User: A loop of my target carries an arginine that stands apart from the helices forming most of the binding site. The target is a DNA-binding MarR family transcriptional regulator from Microbacterium, possibly just one domain of it, and the design is a 75-residue minibinder.

Target sequence: MVTPVARDKELSKALFGSSHMHAVIVAISDIDSDDFSAPQIMELTGLAASSVHTLITRLLRAGLIAKSGGLPGERTILYRREETNALEALARLGVRVAT

Starting binder: MSEAEIKAKLEARLKAYVAKNPKEFEGYDDSMRGYLMEIVDELWQEFLKENPDVEDDDDYMPFMFDLIDKFARQL

Predicted starting complex, target first:
């Protein structure tokens, strides 16, 4: 029997090569603010910093997100969605996005 | 090339980078981890270009991240 979490990991691995990418994409979709950060994704997903930052890097390379820019007093990097429709479509793969 | 050989080469590359570029890591803390990952990504892509037989496996970048984080904190 495959639990919903195990099914999501299998789907994510099949589509992205990572068991956790879909969860990160869903977390990004669930953050209401225009910008978001790795700590917010870590809190929503329960994933380690190394996993979250790796997956963010892949999303940056894919052009799906971008850095919002650095503020002089701000050390934490903020990101913005570059392809909101694509991210929402990816978040809906295999599961219904809760609103 | 075996996974162990790949990891050893990646570790050596990361250690050398931190030793050569200590100013990039002054005052390093958790808030700079995104910037650290930019460095990891660049080094990983260079490594893949030099070693076309190595697969872009999900596990190598987190491994590199944890190592460079350790080396940066030792400065």
């Amino acid at each position: 029997m495959v639990t919903p979490v195990a099914r999501d990991k299998e789907l994510s691995k099949a589509l992205f090569g990572s068991s956790h990418m879909h969860a990160v994409i869903v977390a990004i979709s669930d953050i209401d603010s225009d910008d978001f950060s790795a700590p917010q994704i870590m809190e929503l997903t329960g994933l380690a910093a190394s996993s979250v930052h790796t997956l963010i890097t892949r999303l940056l390379r894919a052009g799906l997100i971008a850095k919002s820019g650095g503020l002089p007093g701000e050390r934490t990097i903020l990101y913005r969605r570059e392809e909101t429709n694509a991210l929402e479509a990816l978040a809906r793969l295999g599961v219904r996005v809760a609103t | 090339m075996s996974e162990a050989e790949i990891k050893a080469k990646l570790e050596a590359r990361l250690k050398a980078y931190v030793a050569k570029n200590p100013k990039e890591f002054e005052g390093y803390d958790d808030s700079m981890r995104g910037y650290l990952m930019e460095i990891v990504d660049e080094l990983w892509q260079e490594f893949l270009k030099e070693n076309p037989d190595v697969e872009d496996d999900d596990d190598y970048m987190p491994f590199m991240f944890d190592l460079i984080d350790k080396f940066a904190r030792q400065l």

How do the two fit together?

Reply: That arginine is the target's R75, which meets a binder loop. The binder's second and third helices lie against a helical stretch of the target, from A49 to R61, and the second also reaches the target's K67 and I77. All structures and binding effects here are model predictions, not experimental findings.

User: Each trial changes the running best, beginning with that starting binder. What does M61L do in the third helix?

Reply: Predicted binding is weaker. The binder's M61 rests against the target's T54 and T57, whereas the leucine variant has no reliable pose. Leucine is also hydrophobic, but it is shorter and branched, so it may fit these threonines less well than flexible methionine.

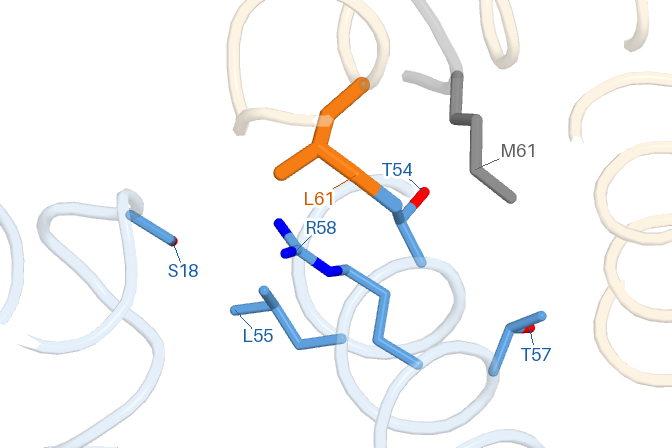
M61L is shown near the target's S18, T54, L55, T57 and R58, with the old side chain gray, the new one orange and target residues blue. Only one of the repeated predictions is pictured each time, with dashes for its possible hydrogen bonds; the text counts only contacts that most of the models share.

User: What about Y35D together with M37R, in the second helix?

Reply: The pair is predicted to destabilize the complex. The binder's Y35 lies against the target's I77, and its M37 against H53 and T54. With both replaced, the binder cannot be placed with confidence. Putting charges on these packing surfaces may be costly, but neither substitution can be blamed individually.

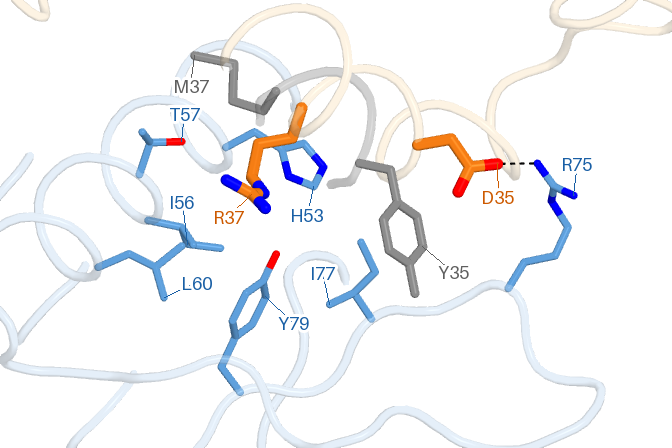
Y35D and M37R appear with target residues including H53, T57, R75 and I77.

User: And M32Y, in the loop before that helix?

Reply: Predicted affinity decreases. The binder's M32 leans on the target's R75, and the tyrosine variant gives no dependable arrangement. Methionine can mold itself along an arginine side chain, which a rigid ring may be unable to do here.

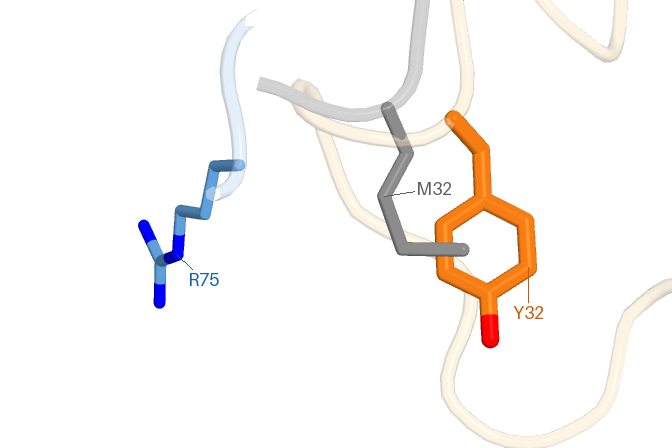
M32Y is drawn beside the target's R75.

User: How does P62V fare in the third helix?

Reply: Predicted binding is much stronger, and this becomes the running best. Valine touches the target's S50 and T54, just as proline does, but the surroundings shift. The binder's D56 gains a backbone hydrogen bond to the target's R58, and its D66 a hydrogen bond to S50. The binder's D58 gives up its hydrogen bond and packing with the target's S18 and settles against T54. Valine restores the backbone NH that proline lacks, which may let the helix seat better.

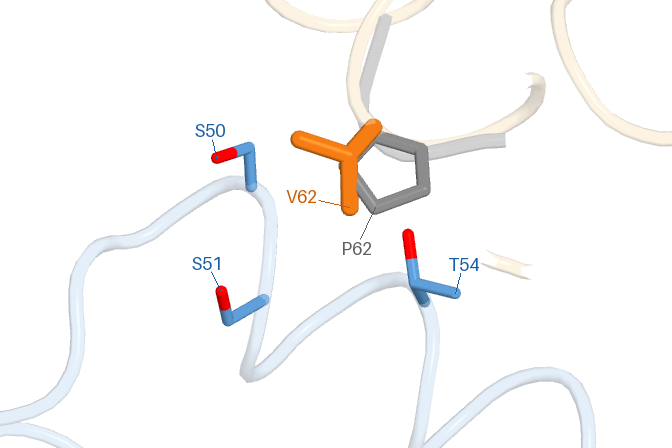
The view of P62V includes the target's S50, S51 and T54.

User: With V62 in place, what happens with M37Y?

Reply: This is expected to be a far weaker binder. Methionine's fit against the target's H53 and T54 gives way to an uncertain pose. Since only M37 changes, the trial shows that the position matters in its own right, perhaps because it has little room for a bulky, polar-tipped side chain.

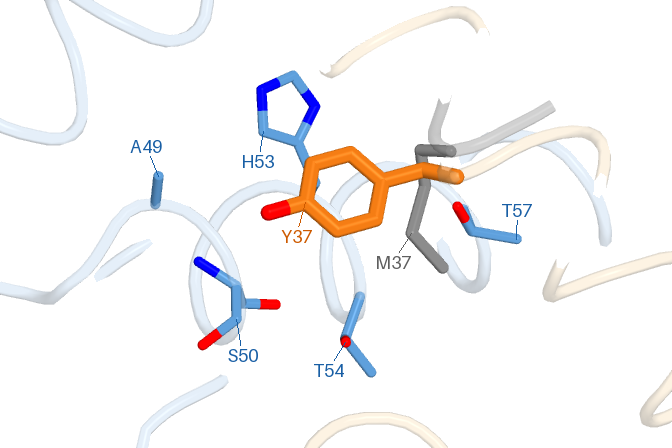
M37Y is pictured with the target's A49, S50, H53, T54 and T57.

User: What do E38N and D41G do together in the second helix?

Reply: Predicted affinity falls sharply. The binder's E38 forms a salt bridge with the target's K67, while its D41 pairs with R61 and touches T57. No trustworthy pose emerges for the variant. It loses negative charge opposite basic residues, and glycine may also loosen the helix, but the contributions cannot be separated.

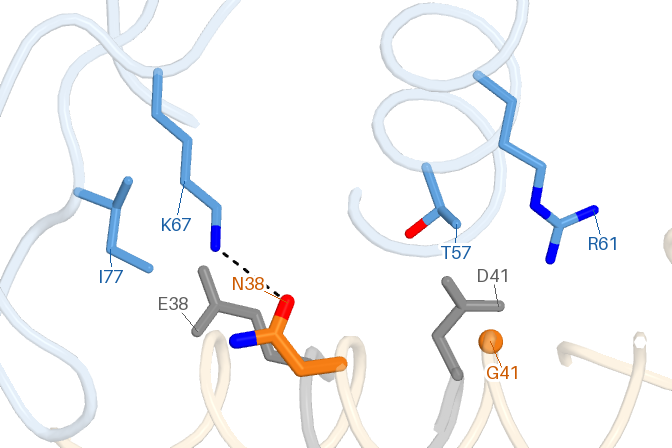
E38N and D41G are shown with the target's T57, R61, K67 and I77.

User: What if the third helix takes M61Y?

Reply: That is predicted to destabilize the complex greatly. In the running best, the binder's M61 nestles against the target's T54, T57 and R61, and with tyrosine the docking becomes uncertain. Taken with the leucine result, this suggests that methionine's slender, adaptable shape matters more than hydrophobic bulk.

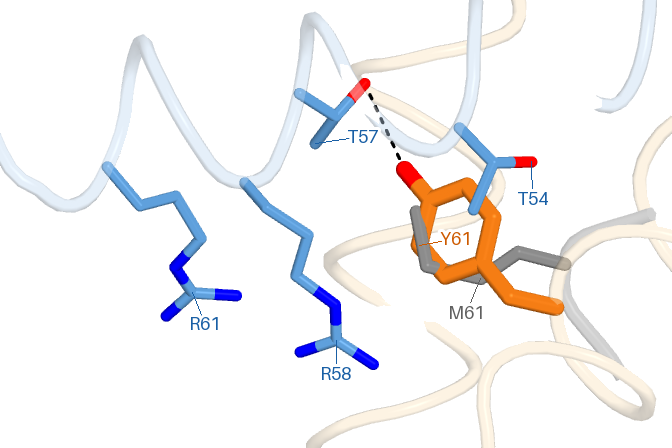
M61Y appears among the target's T54, T57, R58 and R61.

User: How about G27V, in the binder's loop?

Reply: Predicted binding is greatly reduced. The backbone of the binder's G27 hydrogen-bonds to the target's R75, and the valine variant finds no convincing pose. Glycine allows backbone angles that valine disfavors, so the loop may need it to present that bond.

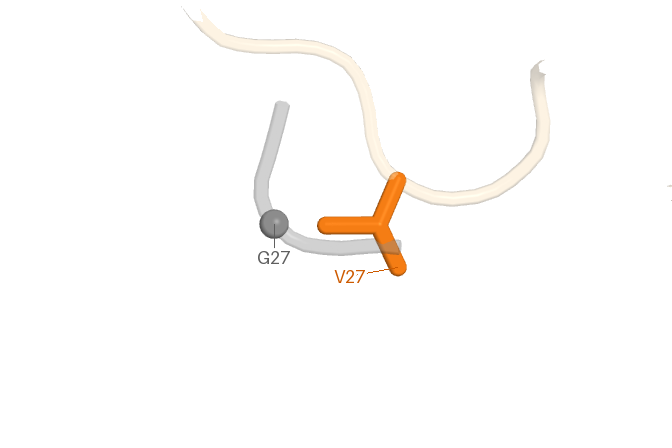
G27V is shown with no target residue near enough to draw.

User: What comes of Y35Q with K49R, both in the second helix?

Reply: Predicted binding is improved, and both substitutions join the running best. Here the binder's Y35 lies against the target's R75 and I77. Glutamine keeps the I77 contact, and its amide hydrogen-bonds to the backbone of R75. Neither lysine nor arginine at binder position 49 makes a lasting target contact. The new hydrogen bond is a plausible explanation, although no variant isolates it.

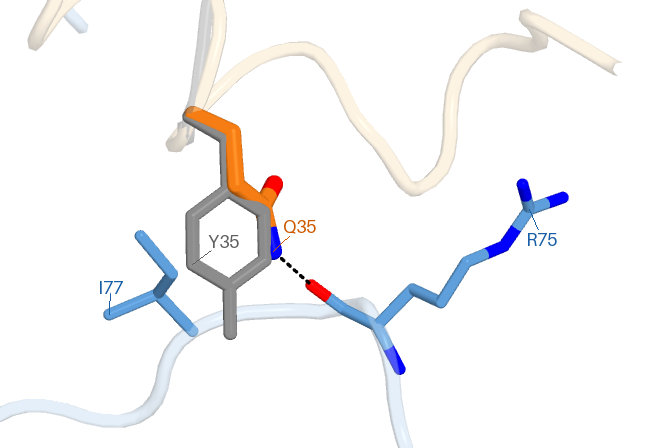
Y35Q is drawn with the target's R75 and I77.

User: Does D59A, in the third helix, make a difference?

Reply: Predicted binding is essentially unchanged, so D59 stays. Neither side chain holds a contact with the target, which probably explains the tolerance. Nearby, the binder's M61 trades the target's T57 for R58, to no apparent advantage.

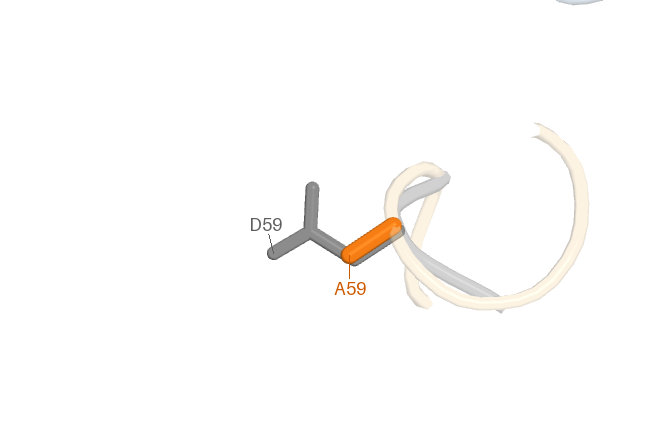
D59A is pictured without any target residue in drawing range.

User: What does M61L do on this newer background?

Reply: It is expected to be a weaker binder than the running best. This time there is a pose to inspect: methionine spans the target's T54 and T57, while leucine touches only T54. That supports the idea that the position needs methionine's reach and flexibility.

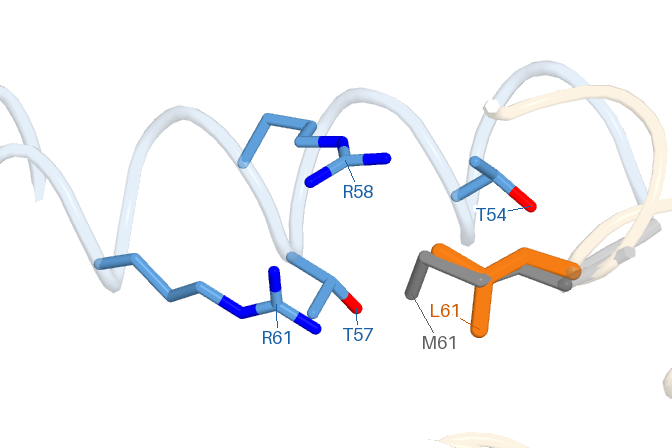
M61L is seen beside the target's T54, T57, R58 and R61.

User: And E26Y, in the binder's loop?

Reply: Predicted affinity stays about the same, and the substitution is not kept. The binder's E26 only grazes the target's R75, and tyrosine makes no persistent contact. Despite its complementary charge, this glutamate seems to add little.

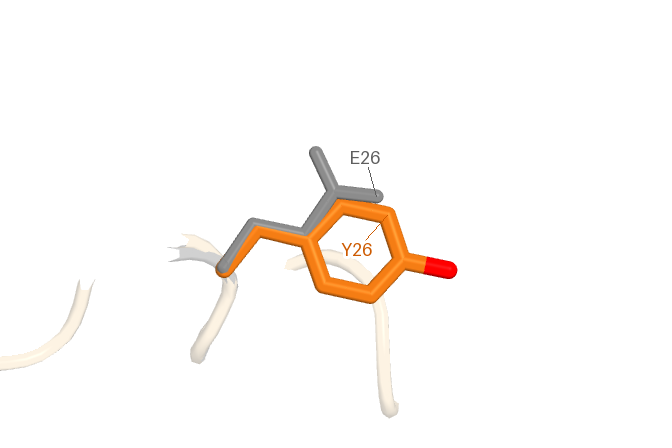
E26Y is shown with no target residue close enough to include.

User: How does G27V fare now that the binder carries Q35 and R49?

Reply: Predicted binding is again much weaker. Glycine's backbone bond to the target's R75 is present in the running best, but the valine variant cannot be docked reliably. The Q35 bond to the same arginine apparently does not make up for disturbing this loop.

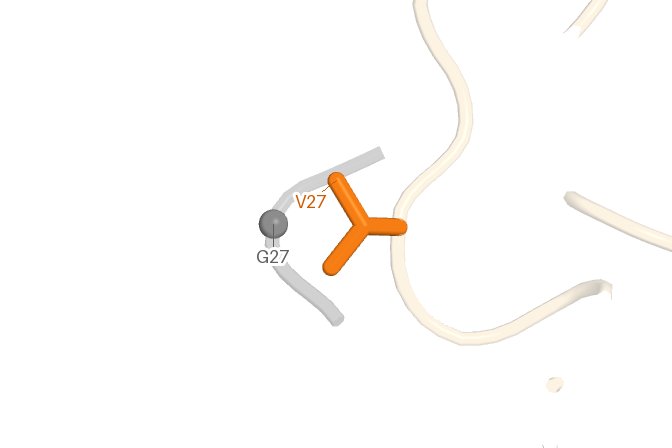
The close-up of G27V has no target residue within drawing distance.

User: What about E38Y in the second helix?

Reply: Predicted affinity decreases steeply. Tyrosine sits against the target's K67 and I77, but it cannot form glutamate's salt bridge with K67. Packing seems a poor replacement for that charge pair, a reading that also fits the earlier variant containing E38N.

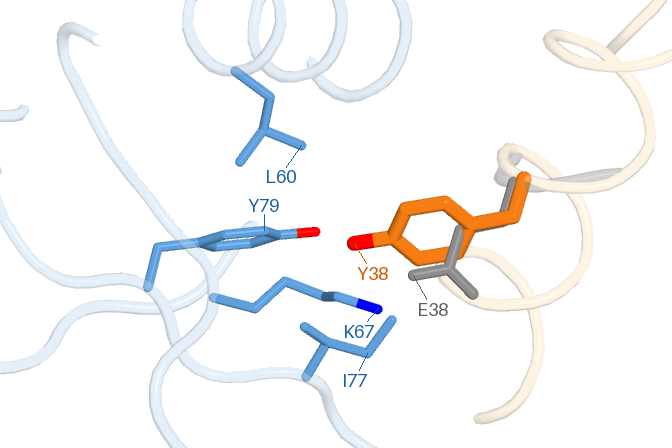
E38Y appears with the target's L60, K67, I77 and Y79.

User: Further along that helix, what does Q45I do?

Reply: Predicted binding hardly moves, so Q45 remains. Glutamine and isoleucine both just brush the target's R61. The position is probably too peripheral for a hydrophobic side chain to bury useful surface.

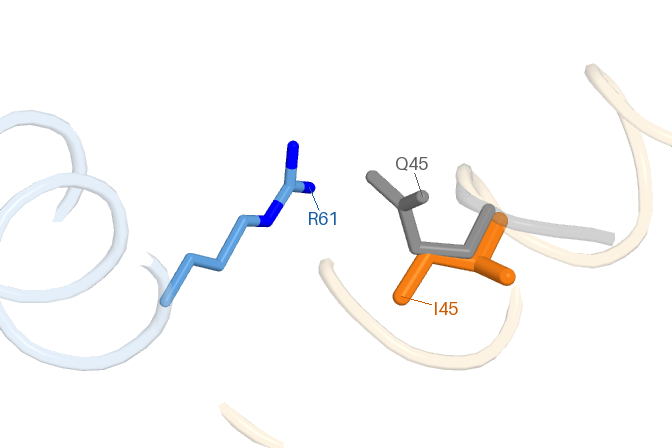
Q45I is drawn next to the target's R61.

User: What is the effect of I68L in the third helix?

Reply: It is predicted to stabilize the complex and is carried into the running best. Neither residue maintains contact with the target, so the contacts do not explain the gain. Leucine generally suits helices better than isoleucine and might improve the binder's own structure.

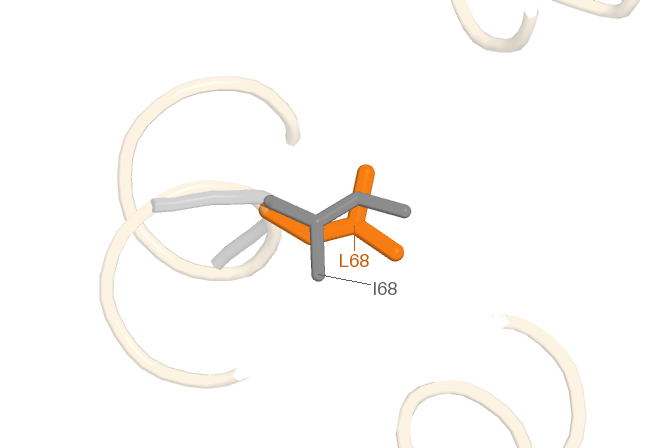
I68L is shown with no target residue nearby to draw.

User: And D66E, in the same helix?

Reply: Predicted binding is about the same, and D66 is retained. In the running best, aspartate makes only glancing contact with the target's S50, whereas the longer glutamate hydrogen-bonds to it and rests against it. Meanwhile, the binder's D58 loses its packing with the target's R58, so the changes may cancel.

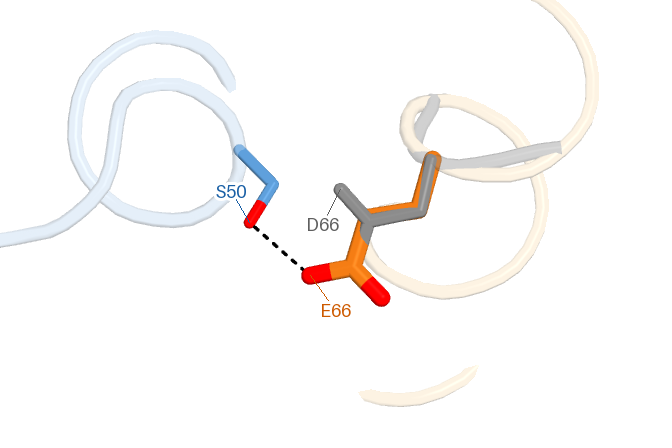
D66E is pictured beside the target's S50.

User: What happens with R33G in the second helix?

Reply: Predicted affinity is roughly unchanged, so the running best keeps R33. Arginine lies across the target's A49 and H53, while glycine scarcely reaches H53. The binder's D58 also stops packing against the target's R58. The contacts do not explain why these losses cost so little.

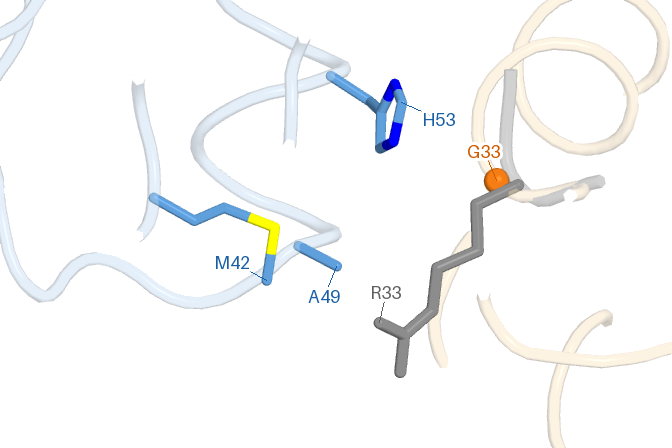
R33G appears with the target's M42, A49 and H53.

User: Which design is best overall?

Reply: It is the one carrying Y35Q, K49R, P62V and I68L. Its predicted binding is much stronger than that of the starting binder, and its interface is modelled with confidence.

Final binder: MSEAEIKAKLEARLKAYVAKNPKEFEGYDDSMRGQLMEIVDELWQEFLRENPDVEDDDDYMVFMFDLLDKFARQL

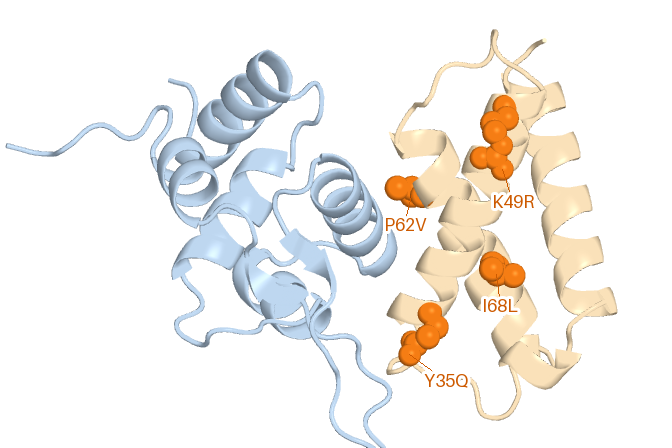
The whole final complex is shown with the target pale blue, the binder pale orange and the side chains that differ from the start as orange spheres.

User: So what does this target want from a binder?

Reply: Against the target's helical stretch from S50 to T57, the predictions favor well-fitted nonpolar side chains: methionine at binder positions 37 and 61, and valine over proline at 62. The binder's F65 also covers this surface, though no trial varies it.

Opposite the target's basic residues, they favor acids. The evidence is clearest for the binder's E38, facing K67. Its D41, D56 and D58 pair with the target's R58 or R61, but none is tested alone.

Around the target's R75, they favor glycine at binder position 27 and methionine at 32, with the binder's D29 adding a salt bridge in the final model. Glutamine at 35 bonds to that arginine's backbone, though its predicted benefit comes only in combination with K49R. Away from the interface, leucine is preferred at 68, while positions 26, 33, 45, 59 and 66 tolerate the substitutions tried.

The predictions argue against tyrosine at binder positions 32, 37, 38 and 61, leucine at 61, valine at 27, and stripping away the acids that face the target's K67 and R61.